# Engineering an antibody Fv against a DUF2577 protein

An aspartate, set between a proline and a tyrosine in a helical stretch, was the most distinctive residue of this site on a DUF2577 domain-containing protein from Eubacteriales. The binder was an antibody Fv.

Target sequence: MKQLIEVIKQVALAAVREDKPTEIVFGTVVTAQPLTVRLSQKRILGPDYLVVRASCEIQCPGEGCAPRCQCDVYQPGDKLILLRFQGGQRYLIFGKEGTL

Starting Fv: VH: EVQLQQSGPELVQPGASVKISCKTSGYFSFAPRMHWVKQSHGKSLEWIGGINPDNDKTSYKQSFKDKATLTVDKSSSTAYMELNSLTSEDSAVYYCATKDLEYWGQGTLVTVSA VL: DILLTQSPAILSVSPGERVSFSCRASQSVGEALHWFQQRINGSPRLLIEYIDNPASGIPSRFSGSGSGTDFTLTINSVESEDIADYYCQQSAQTPWTFGSGTKLEIK

Predicted structure:
């Protein structure tokens, strides 16, 4: 009984992973222009795979205004936090990985 | 795993327009950008432009800006390229390609009778 | 626009020989240089992306090298199925551009 339960669990997990659910992944910038990101030694994502958040190019009409968006300029070697879209067709860049 | 099926060959007269289709497999909410490439007989490949299906934003090589119009129909997962005011110099094979040119359609031959 | 110059226009080699294809860019493309194969009556096929990263399913006999403006595609042991045209392509800036191509022939 326990052996059958473990087999069923493993089959179910494999089925879920084949659907490529949304998942947080990490990558490293390879080039900035065009933006490209390495997920592993053999996987590089080009611009057609990537979705970026709007740039922080806020025109402040008065003093004391602060940017409300992320003003990131990605450089080669930057470590990124990404969200894989369900199905694995595209990746959202959340931003740079910070340090504590 | 991605398949791109293009419409069949076109034989057209000078001055006419042609609309080429490129159908992708499946219905996915987050389809990648679609690119179009021209290849004249015996010559190299020339990038025409691309379209982002999420927001219909297009980019074109300058020489094609008044020649080509890129559109998408998300409900049918089909991208289109319309070429206007055709001349004999527009006779070529036209490809659609996606995922940073990783996947290509089979090509569509356009022949403009001179 | 970035011009990619491929040389020579035609390579003629014997089966099993090592062959190298040259691509020179008119300005630096960083690492955004890719290689395509096109067999007769076929669509272009991605071989190598980002200088030296083979695409999925590409035989290990294909490799890439180079930097900046000078790039090389190498087949270390040519097979008859490798008869094709080979193109380099840059994606560093729009418009994306392709080289003029090198035709590989087998003696």
């Amino acid at each position: 009984m326990k052996q059958l339960i473990e087999v069923i669990k493993q089959v179910a997990l494999a089925a879920v992973r084949e659907d490529k659910p949304t998942e947080i992944v990490f990558g490293t910038v390879v080039t900035a222009q065009p933006l490209t990101v390495r997920l592993s030694q053999k996987r590089i994502l080009g611009p057609d795979y990537l979705v970026v958040r709007a740039s922080c190019e806020i025109q402040c009409p008065g003093e004391g205004c602060a940017p409300r968006c992320q003003c990131d300029v990605y450089q080669p070697g930057d470590k990124l936090i990404l969200l894989r879209f369900q199905g694995g067709q595209r990746y959202l860049i959340f931003g740079k990985e910070g340090t504590l | 795993e991605v398949q791109l099926q293009q419409s069949g060959p076109e034989l057209v007269q000078p001055g006419a327009s042609v609309k080429i289709s490129c159908k992708t497999s499946g219905y996915f909410s987050f389809a990648p950008r679609m690119h179009w490439v021209k290849q004249s007989h015996g010559k190299s490949l020339e990038w025409i432009g691309g379209i982002n299906p999420d927001n219909d934003k297009t980019s074109y090589k300058q020489s094609f800006k008044d020649k080509a119009t890129l559109t998408v129909d998300k409900s049918s997962s089909t991208a289109y390229m319309e070429l206007n005011s055709l001349t004999s110099e527009d006779s070529a094979v036209y490809y659609c390609a996606t995922k940073d040119l990783e996947y290509w359609g089979q090509g569509t031959l356009v022949t403009v009778s001179a | 626009d970035i011009l990619l110059t491929q040389s020579p226009a035609i390579l003629s080699v014997s089966p099993g020989e090592r062959v190298s294809f040259s691509c020179r860019a008119s300005q630096s493309v960083g690492e955004a240089l890719h290689w395509f194969q096109q067999r007769i009556n076929g669509s272009p096929r991605l071989l190598i992306e980002y200088i030296d990263n083979p695409a999925s399913g590409i035989p290990s006999r294909f490799s890439g090298s180079g930097s900046g403006t000078d790039f090389t595609l190498t087949i270390n042991s040519v097979e008859s199925e490798d008869i094709a045209d080979y193109y380099c392509q840059q994606s560093a800036q729009t418009p994306w551009t392709f080289g003029s191509g090198t035709k590989l022939e087998i003696k």

Every structure and binding outcome described here came from computation rather than experiment. Numbering is sequential along each chain. Binder residues are marked VH or VL, and unmarked residues belong to the target. Each mutant was made from the template, the best design up to that point.

## 1. VH Pro32 to Phe and VL Glu31 to Asn

According to the prediction, these mutations in CDR-H1 and CDR-L1 made the binder far worse at holding the target. VH Pro32 had only grazed the target's Asp48 and Arg90, and VL Glu31 its Val30 and Thr31, yet the mutant could not be placed reliably on the target. Such faint contacts did not explain the loss, and neither mutation could be blamed alone. Both were discarded.

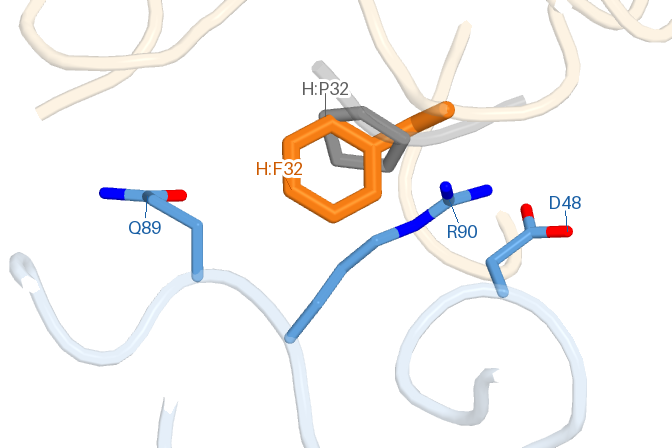
VH Pro32 to Phe, with the old side chain gray, the new one orange, and target Asp48, Gln89 and Arg90 blue. These views use one predicted model apiece and draw its polar contacts as dashes; the text goes by what most predictions agree on, which may be fewer bonds.

## 2. VH Asp100 to Glu

Once this CDR-H3 mutation was made, the binder was predicted to grip the target far more loosely than the template did. VH Asp100 had rested against Gly46 and Asp48 and, despite the like charges, formed hydrogen bonds with Asp48 involving the backbone of each residue. No credible complex emerged with glutamate, which was rejected. Its extra methylene may have been hard to accommodate in this particular template.

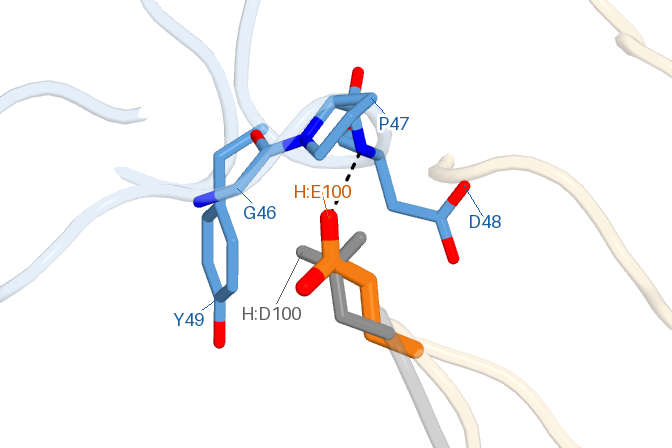
VH Asp100 to Glu, beside target Gly46, Pro47, Asp48 and Tyr49.

## 3. VH Asp100 to Leu and VH Leu101 to Val

With these CDR-H3 mutations, engagement with the target was expected to be severely impaired. The binding geometry became uncertain, and the template was retained. A leucine side chain cannot form hydrogen bonds, which may have mattered beside Asp48. VH Leu101 had made no consistent target contact, but its replacement could also have disturbed the loop.

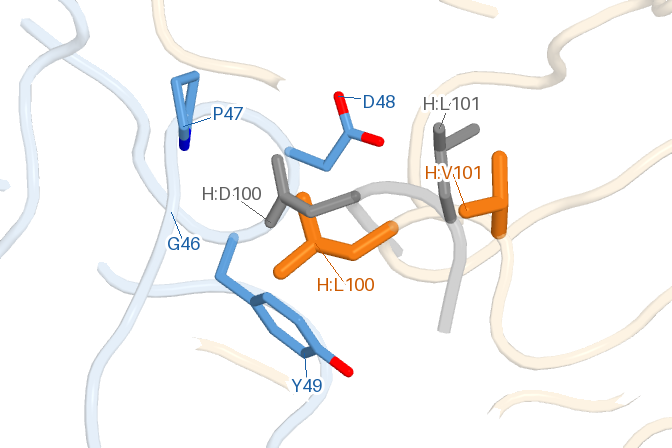
VH Asp100 to Leu and VH Leu101 to Val, beside target Gly46 through Tyr49.

## 4. VH Lys99 to Met

The prediction indicated that this CDR-H3 mutation made the binder better at holding the target. Methionine kept the backbone hydrogen bond to Asp48 and the packing against Tyr49, while giving up lysine's hydrogen bond to Gln89. A neutral side chain of similar reach probably paid a smaller price for leaving water to lie against the aromatic ring. This mutant became the template.

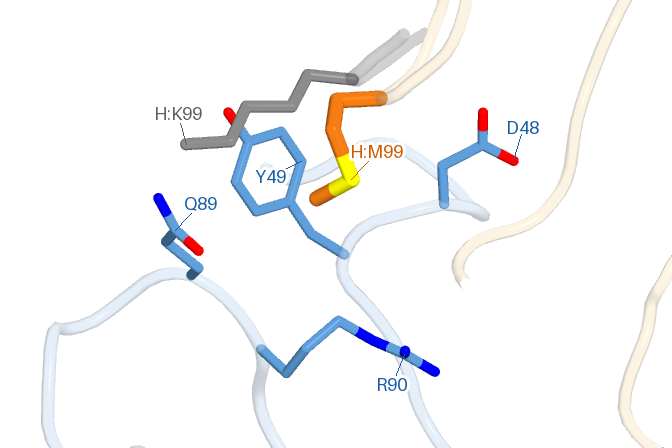
VH Lys99 to Met, with target Asp48, Tyr49, Gln89 and Arg90.

## 5. VH Tyr27 to Leu, VH Ala31 to Gln and VL Glu31 to Ile

Once these mutations were made, the modelled binder gripped the target more tightly than the template did. In CDR-H1, VH Leu27 packed against Gln89, which the tyrosine had only brushed. VH Gln31 just reached Arg90, whereas the template's alanine had no lasting contact. In CDR-L1, VL Ile31 exchanged the glutamate's salt bridge with Arg38 for packing on Val30 and Thr31, whose methyl groups suit an aliphatic partner.

Elsewhere, VH Phe28 gained a backbone hydrogen bond to Gln89, and VH Arg33 a salt bridge with Asp48. No single mutation could be credited, and all three were carried forward.

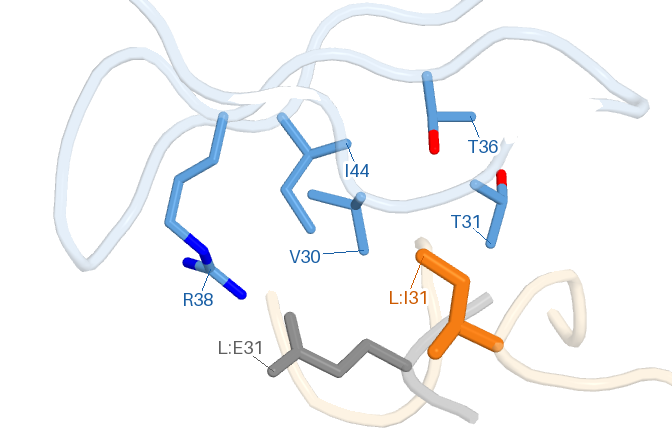
VL Glu31 to Ile, with target Val30, Thr31, Thr36, Arg38 and Ile44.

## 6. VH Asp100 to Lys

With lysine at this CDR-H3 position, predicted engagement was greatly impaired. A positive charge might seem a natural partner for Asp48, but the mutant yielded no dependable complex and was dropped. The aspartate's close packing and hydrogen bonding apparently counted for more than charge complementarity.

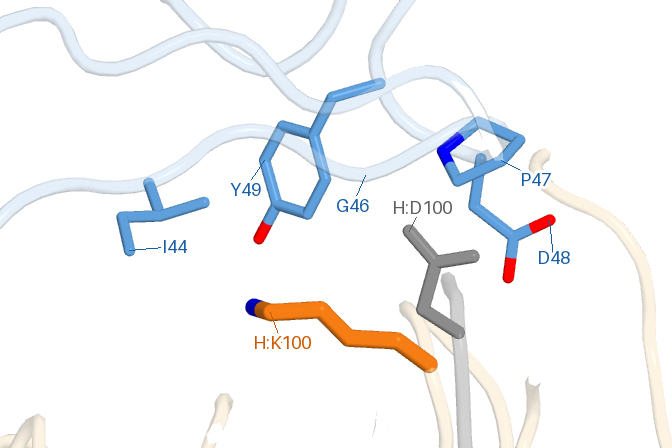
VH Asp100 to Lys, beside target Ile44 and Gly46 through Tyr49.

## 7. VH Gly26 to Phe

According to the prediction, this CDR-H1 mutation made the binder no better or worse at holding the target. At VH positions 26 and 28, backbone hydrogen bonds to Gln89 gave way to packing, while VH Leu27 and VH Phe30 lost their packing on that residue. Gains and losses seemed to cancel, and the glycine stayed.

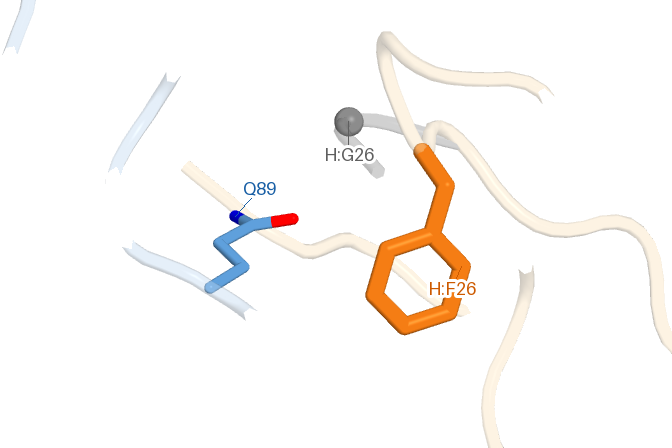
VH Gly26 to Phe, with target Gln89.

## 8. VL Tyr50 to Asn

After this CDR-L2 mutation, the binder was expected to grip more loosely than the template. The tyrosine had lain against Thr36 and Ile44 on the target's strands, whereas asparagine scarcely reached Ile44. A small polar amide was presumably a poor substitute for a broad ring over these branched side chains. The tyrosine was kept.

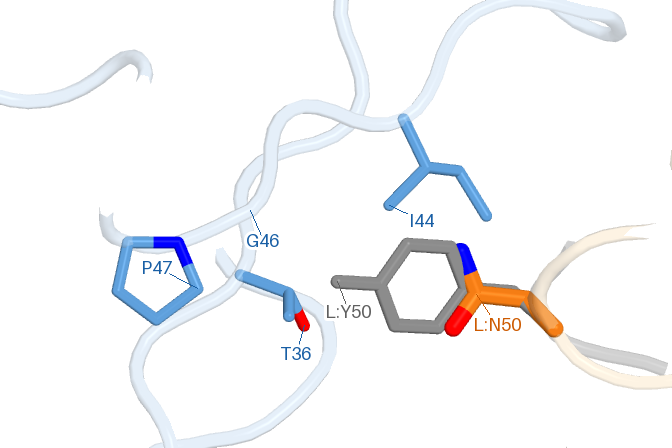
VL Tyr50 to Asn, with target Thr36, Ile44, Gly46 and Pro47.

## 9. VH Phe30 to Leu

When the binder took on this CDR-H1 mutation, its computed engagement was preserved. Phenylalanine had packed against Gln89 and Arg90; leucine instead lay against Phe85 and made a backbone hydrogen bond to Arg90. These contacts may have offset the loss of VH Phe28's packing on Gln86 and VH Asp54's salt bridge with Arg90. The mutation was not adopted.

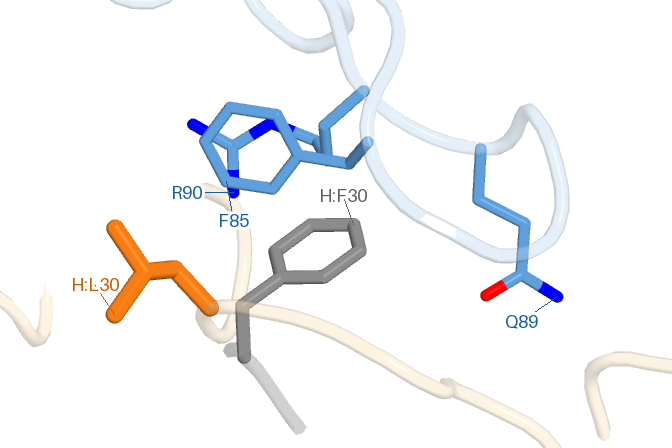
VH Phe30 to Leu, with target Phe85, Gln89 and Arg90.

## 10. VH Asp100 to Gly and VH Glu102 to Gly

In the prediction, these CDR-H3 mutations made the binder worse at holding the target. VH Gly100 retained only the backbone hydrogen bond to Asp48, and VH Gly102 lost the glutamate's hydrogen bond to Tyr49. Contacts from VH Leu27 to Gln89, VH His35 to Asp48 and VH Asp54 to Arg90 also disappeared, although CDR-L2 gained packing on Gly46 and Ile44. Missing side chains and a more flexible loop could both have contributed. The template stood.

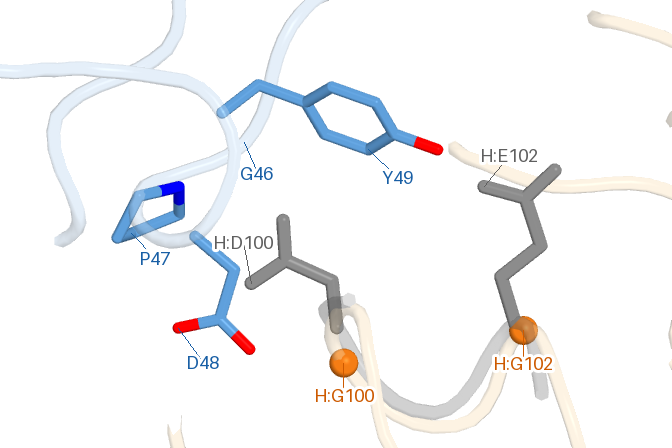
VH Asp100 to Gly and VH Glu102 to Gly, beside target Gly46 through Tyr49.

## 11. VH Asp54 to Thr

Once this CDR-H2 mutation was made, the binder was predicted to grip about as tightly as the template. Threonine made no regular target contact, so the salt bridge with Arg90 vanished, as did VH His35's hydrogen bond to Asp48. The bridge apparently added little, as often happens when water competes for the charges. The template was unchanged.

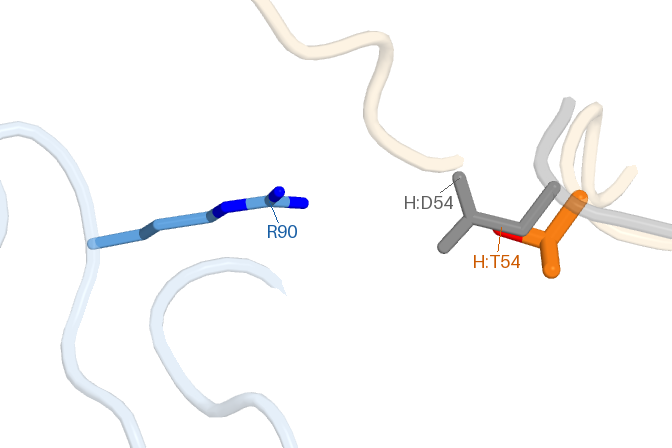
VH Asp54 to Thr, with target Arg90.

## 12. VH Arg33 to Leu

With this CDR-H1 mutation, engagement was expected to be impaired. Arginine had packed against Asp48, formed a salt bridge with it and hydrogen-bonded to the backbone of Pro47. Leucine merely skimmed Asp48, and VH Asp54's bridge to Arg90 was also lost. The position seemed to need arginine's reach and charged, hydrogen-bonding tip, and the mutant was set aside.

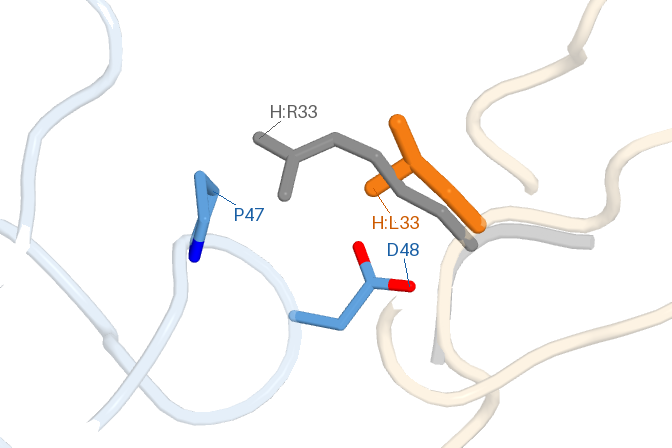
VH Arg33 to Leu, with target Pro47 and Asp48.

## 13. VH Asp100 to Gly, VL Ile31 to Glu and VL Ala92 to His

According to the prediction, this combination made the binder worse at holding the target. VH Gly100 again kept only its backbone hydrogen bond to Asp48, and VL Glu31 reduced the packing on Val30 and Thr31 to a glancing contact with Val30. In CDR-L3, VL His92 touched Gln33 and Pro34 as lightly as alanine had. CDR-H1 also lost contacts with Asp48, Gln86 and Gln89. Reduced packing was a plausible cause, although the mutations' effects could not be separated. None was kept.

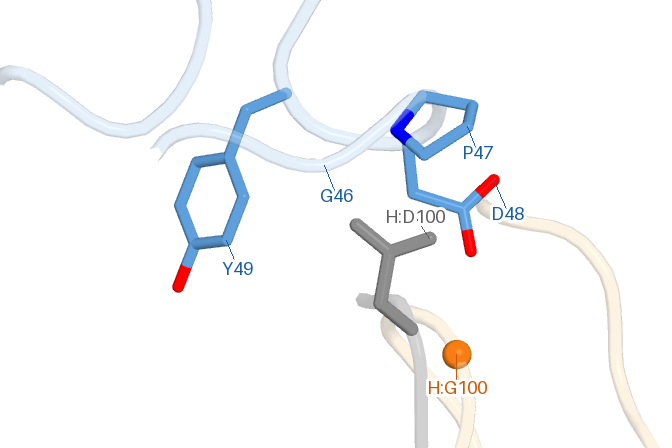
VH Asp100 to Gly, beside target Gly46 through Tyr49.

## 14. VH Met99 to Lys and VL Asn53 to Gln

After these mutations, the modelled grip was looser than the template's. VH Lys99 kept the contacts with Asp48 and Tyr49 and added packing and a hydrogen bond at Gln89, but VH Gly26 and VH Phe28 lost their backbone hydrogen bonds to that residue. In CDR-L2, VL Gln53 settled against Ile44, which asparagine had only grazed. The result agreed with the earlier preference for methionine without isolating it, and the template was retained.

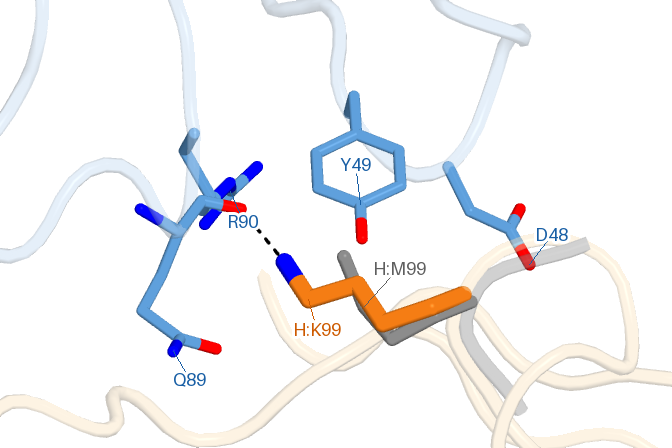
VH Met99 to Lys, with target Asp48, Tyr49, Gln89 and Arg90.

## 15. VH His35 to Lys and VL Asn53 to Ile

When the binder took on these mutations, its predicted engagement was enhanced. In CDR-H1, VH Lys35 replaced histidine's hydrogen bond to Asp48 with a salt bridge. In CDR-L2, VL Ile53 packed against Lys42 and Ile44, where asparagine had made only scattered, faint contacts. A full positive charge suits a carboxylate, and isoleucine suits both another isoleucine and lysine's hydrocarbon stem, so either mutation or both may have helped. This mutant became the template.

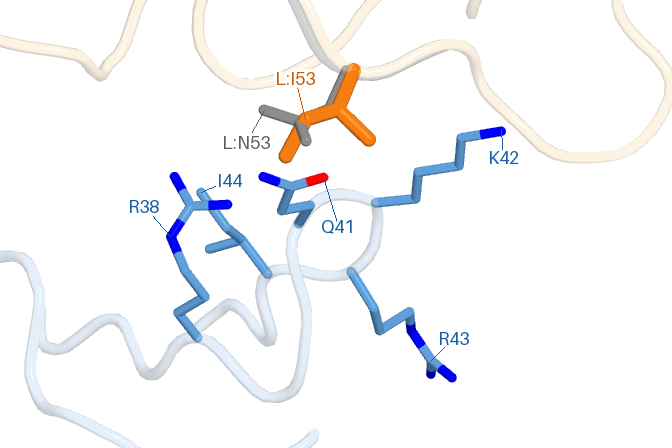
VL Asn53 to Ile, with target Arg38 and Gln41 through Ile44.

## 16. VH Pro32 to Ser and VH Asp100 to Glu

In the prediction, this pair left the binder no better or worse at holding the target. VH Ser32 hydrogen-bonded to the backbone of Asp48, where proline had made no stable contact. VH Glu100 kept the aspartate's interactions and also packed against Tyr49. Elsewhere, new packing on Asp19 and Gln89 came with the loss of backbone hydrogen bonds to Gln89 and of VH Met99's packing on Asp48.

The contrast with mutant 2 suggested that the serine, or the mutations adopted in between, helped to accommodate glutamate. The pair was not carried forward.

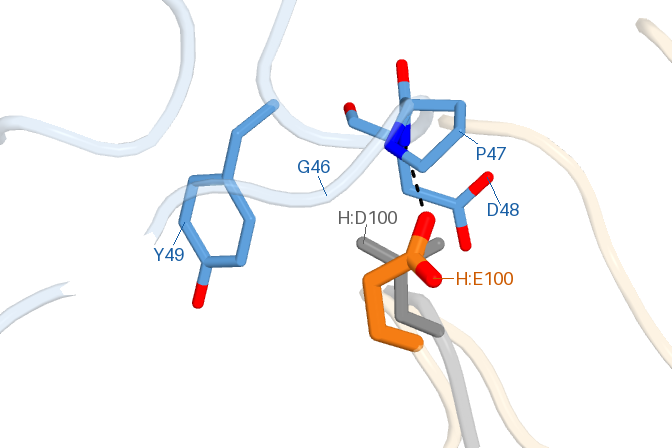
VH Asp100 to Glu, beside target Gly46 through Tyr49.

## 17. VH Leu27 to Arg and VL Ser91 to Asn

Once these CDR-H1 and CDR-L3 mutations were made, the binder was expected to grip about as tightly as the template. Old and new residues alike only brushed the target, VH position 27 at Gln89 and VL position 91 at Pro34. VH Gly26 and VH Phe28 lost their backbone hydrogen bonds to Gln89 at no evident net cost. The template stood.

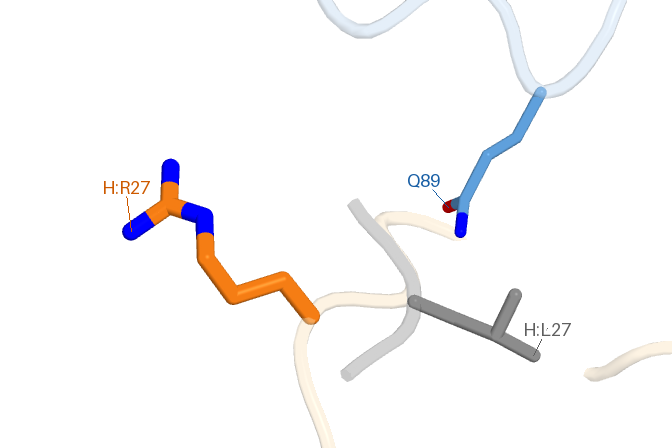
VH Leu27 to Arg, with target Gln89.

## The final design and the target's preferences

Mutant 15 was the best design overall and was predicted to bind far better than the starting Fv, although confidence in its modelled interface was moderate. It carried VH Tyr27 to Leu, VH Ala31 to Gln, VH His35 to Lys, VH Lys99 to Met, VL Glu31 to Ile and VL Asn53 to Ile.

Final Fv: VH: EVQLQQSGPELVQPGASVKISCKTSGLFSFQPRMKWVKQSHGKSLEWIGGINPDNDKTSYKQSFKDKATLTVDKSSSTAYMELNSLTSEDSAVYYCATMDLEYWGQGTLVTVSA VL: DILLTQSPAILSVSPGERVSFSCRASQSVGIALHWFQQRINGSPRLLIEYIDIPASGIPSRFSGSGSGTDFTLTINSVESEDIADYYCQQSAQTPWTFGSGTKLEIK

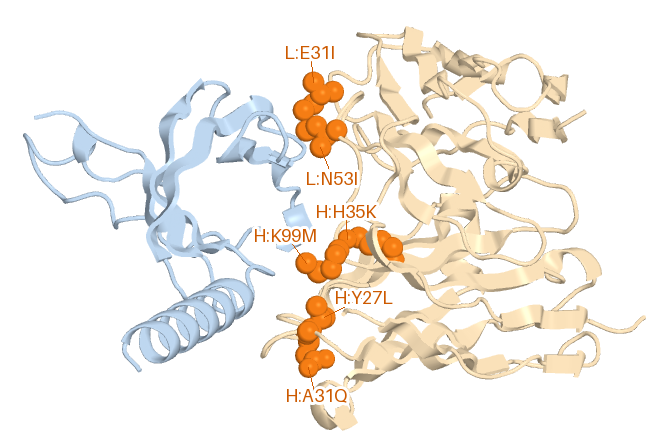
The final complex, with the target pale blue, the binder pale orange, and side chains that differ from the start as orange spheres.

The predictions favored a binder that surrounded the target's Asp48 with positive side chains, VH Arg33 and VH Lys35, and with backbone hydrogen bonds from VH positions 99 and 100. Neutral methionine at VH position 99 suited Tyr49, which also hydrogen-bonded to VH Glu102. Aspartate was the most dependable residue at VH position 100, despite its charge.

On the VL side, the favored design offered aromatic and aliphatic packing: VL Tyr50 on Thr36 and Ile44, VL Ile31 on Val30 and Thr31, and VL Ile53 on Lys42 and Ile44. Those two binder isoleucines, like VH Lys35, were only ever changed alongside other positions. Contacts with Gln89 and Arg90 appeared more interchangeable.

The predictions disfavored leucine at VH position 33, lysine at VH position 99 and a small amide at VL position 50. Above all, they argued for caution at VH position 100, where every mutant carrying leucine, lysine or glycine fared worse, and glutamate was tolerated only in an altered setting.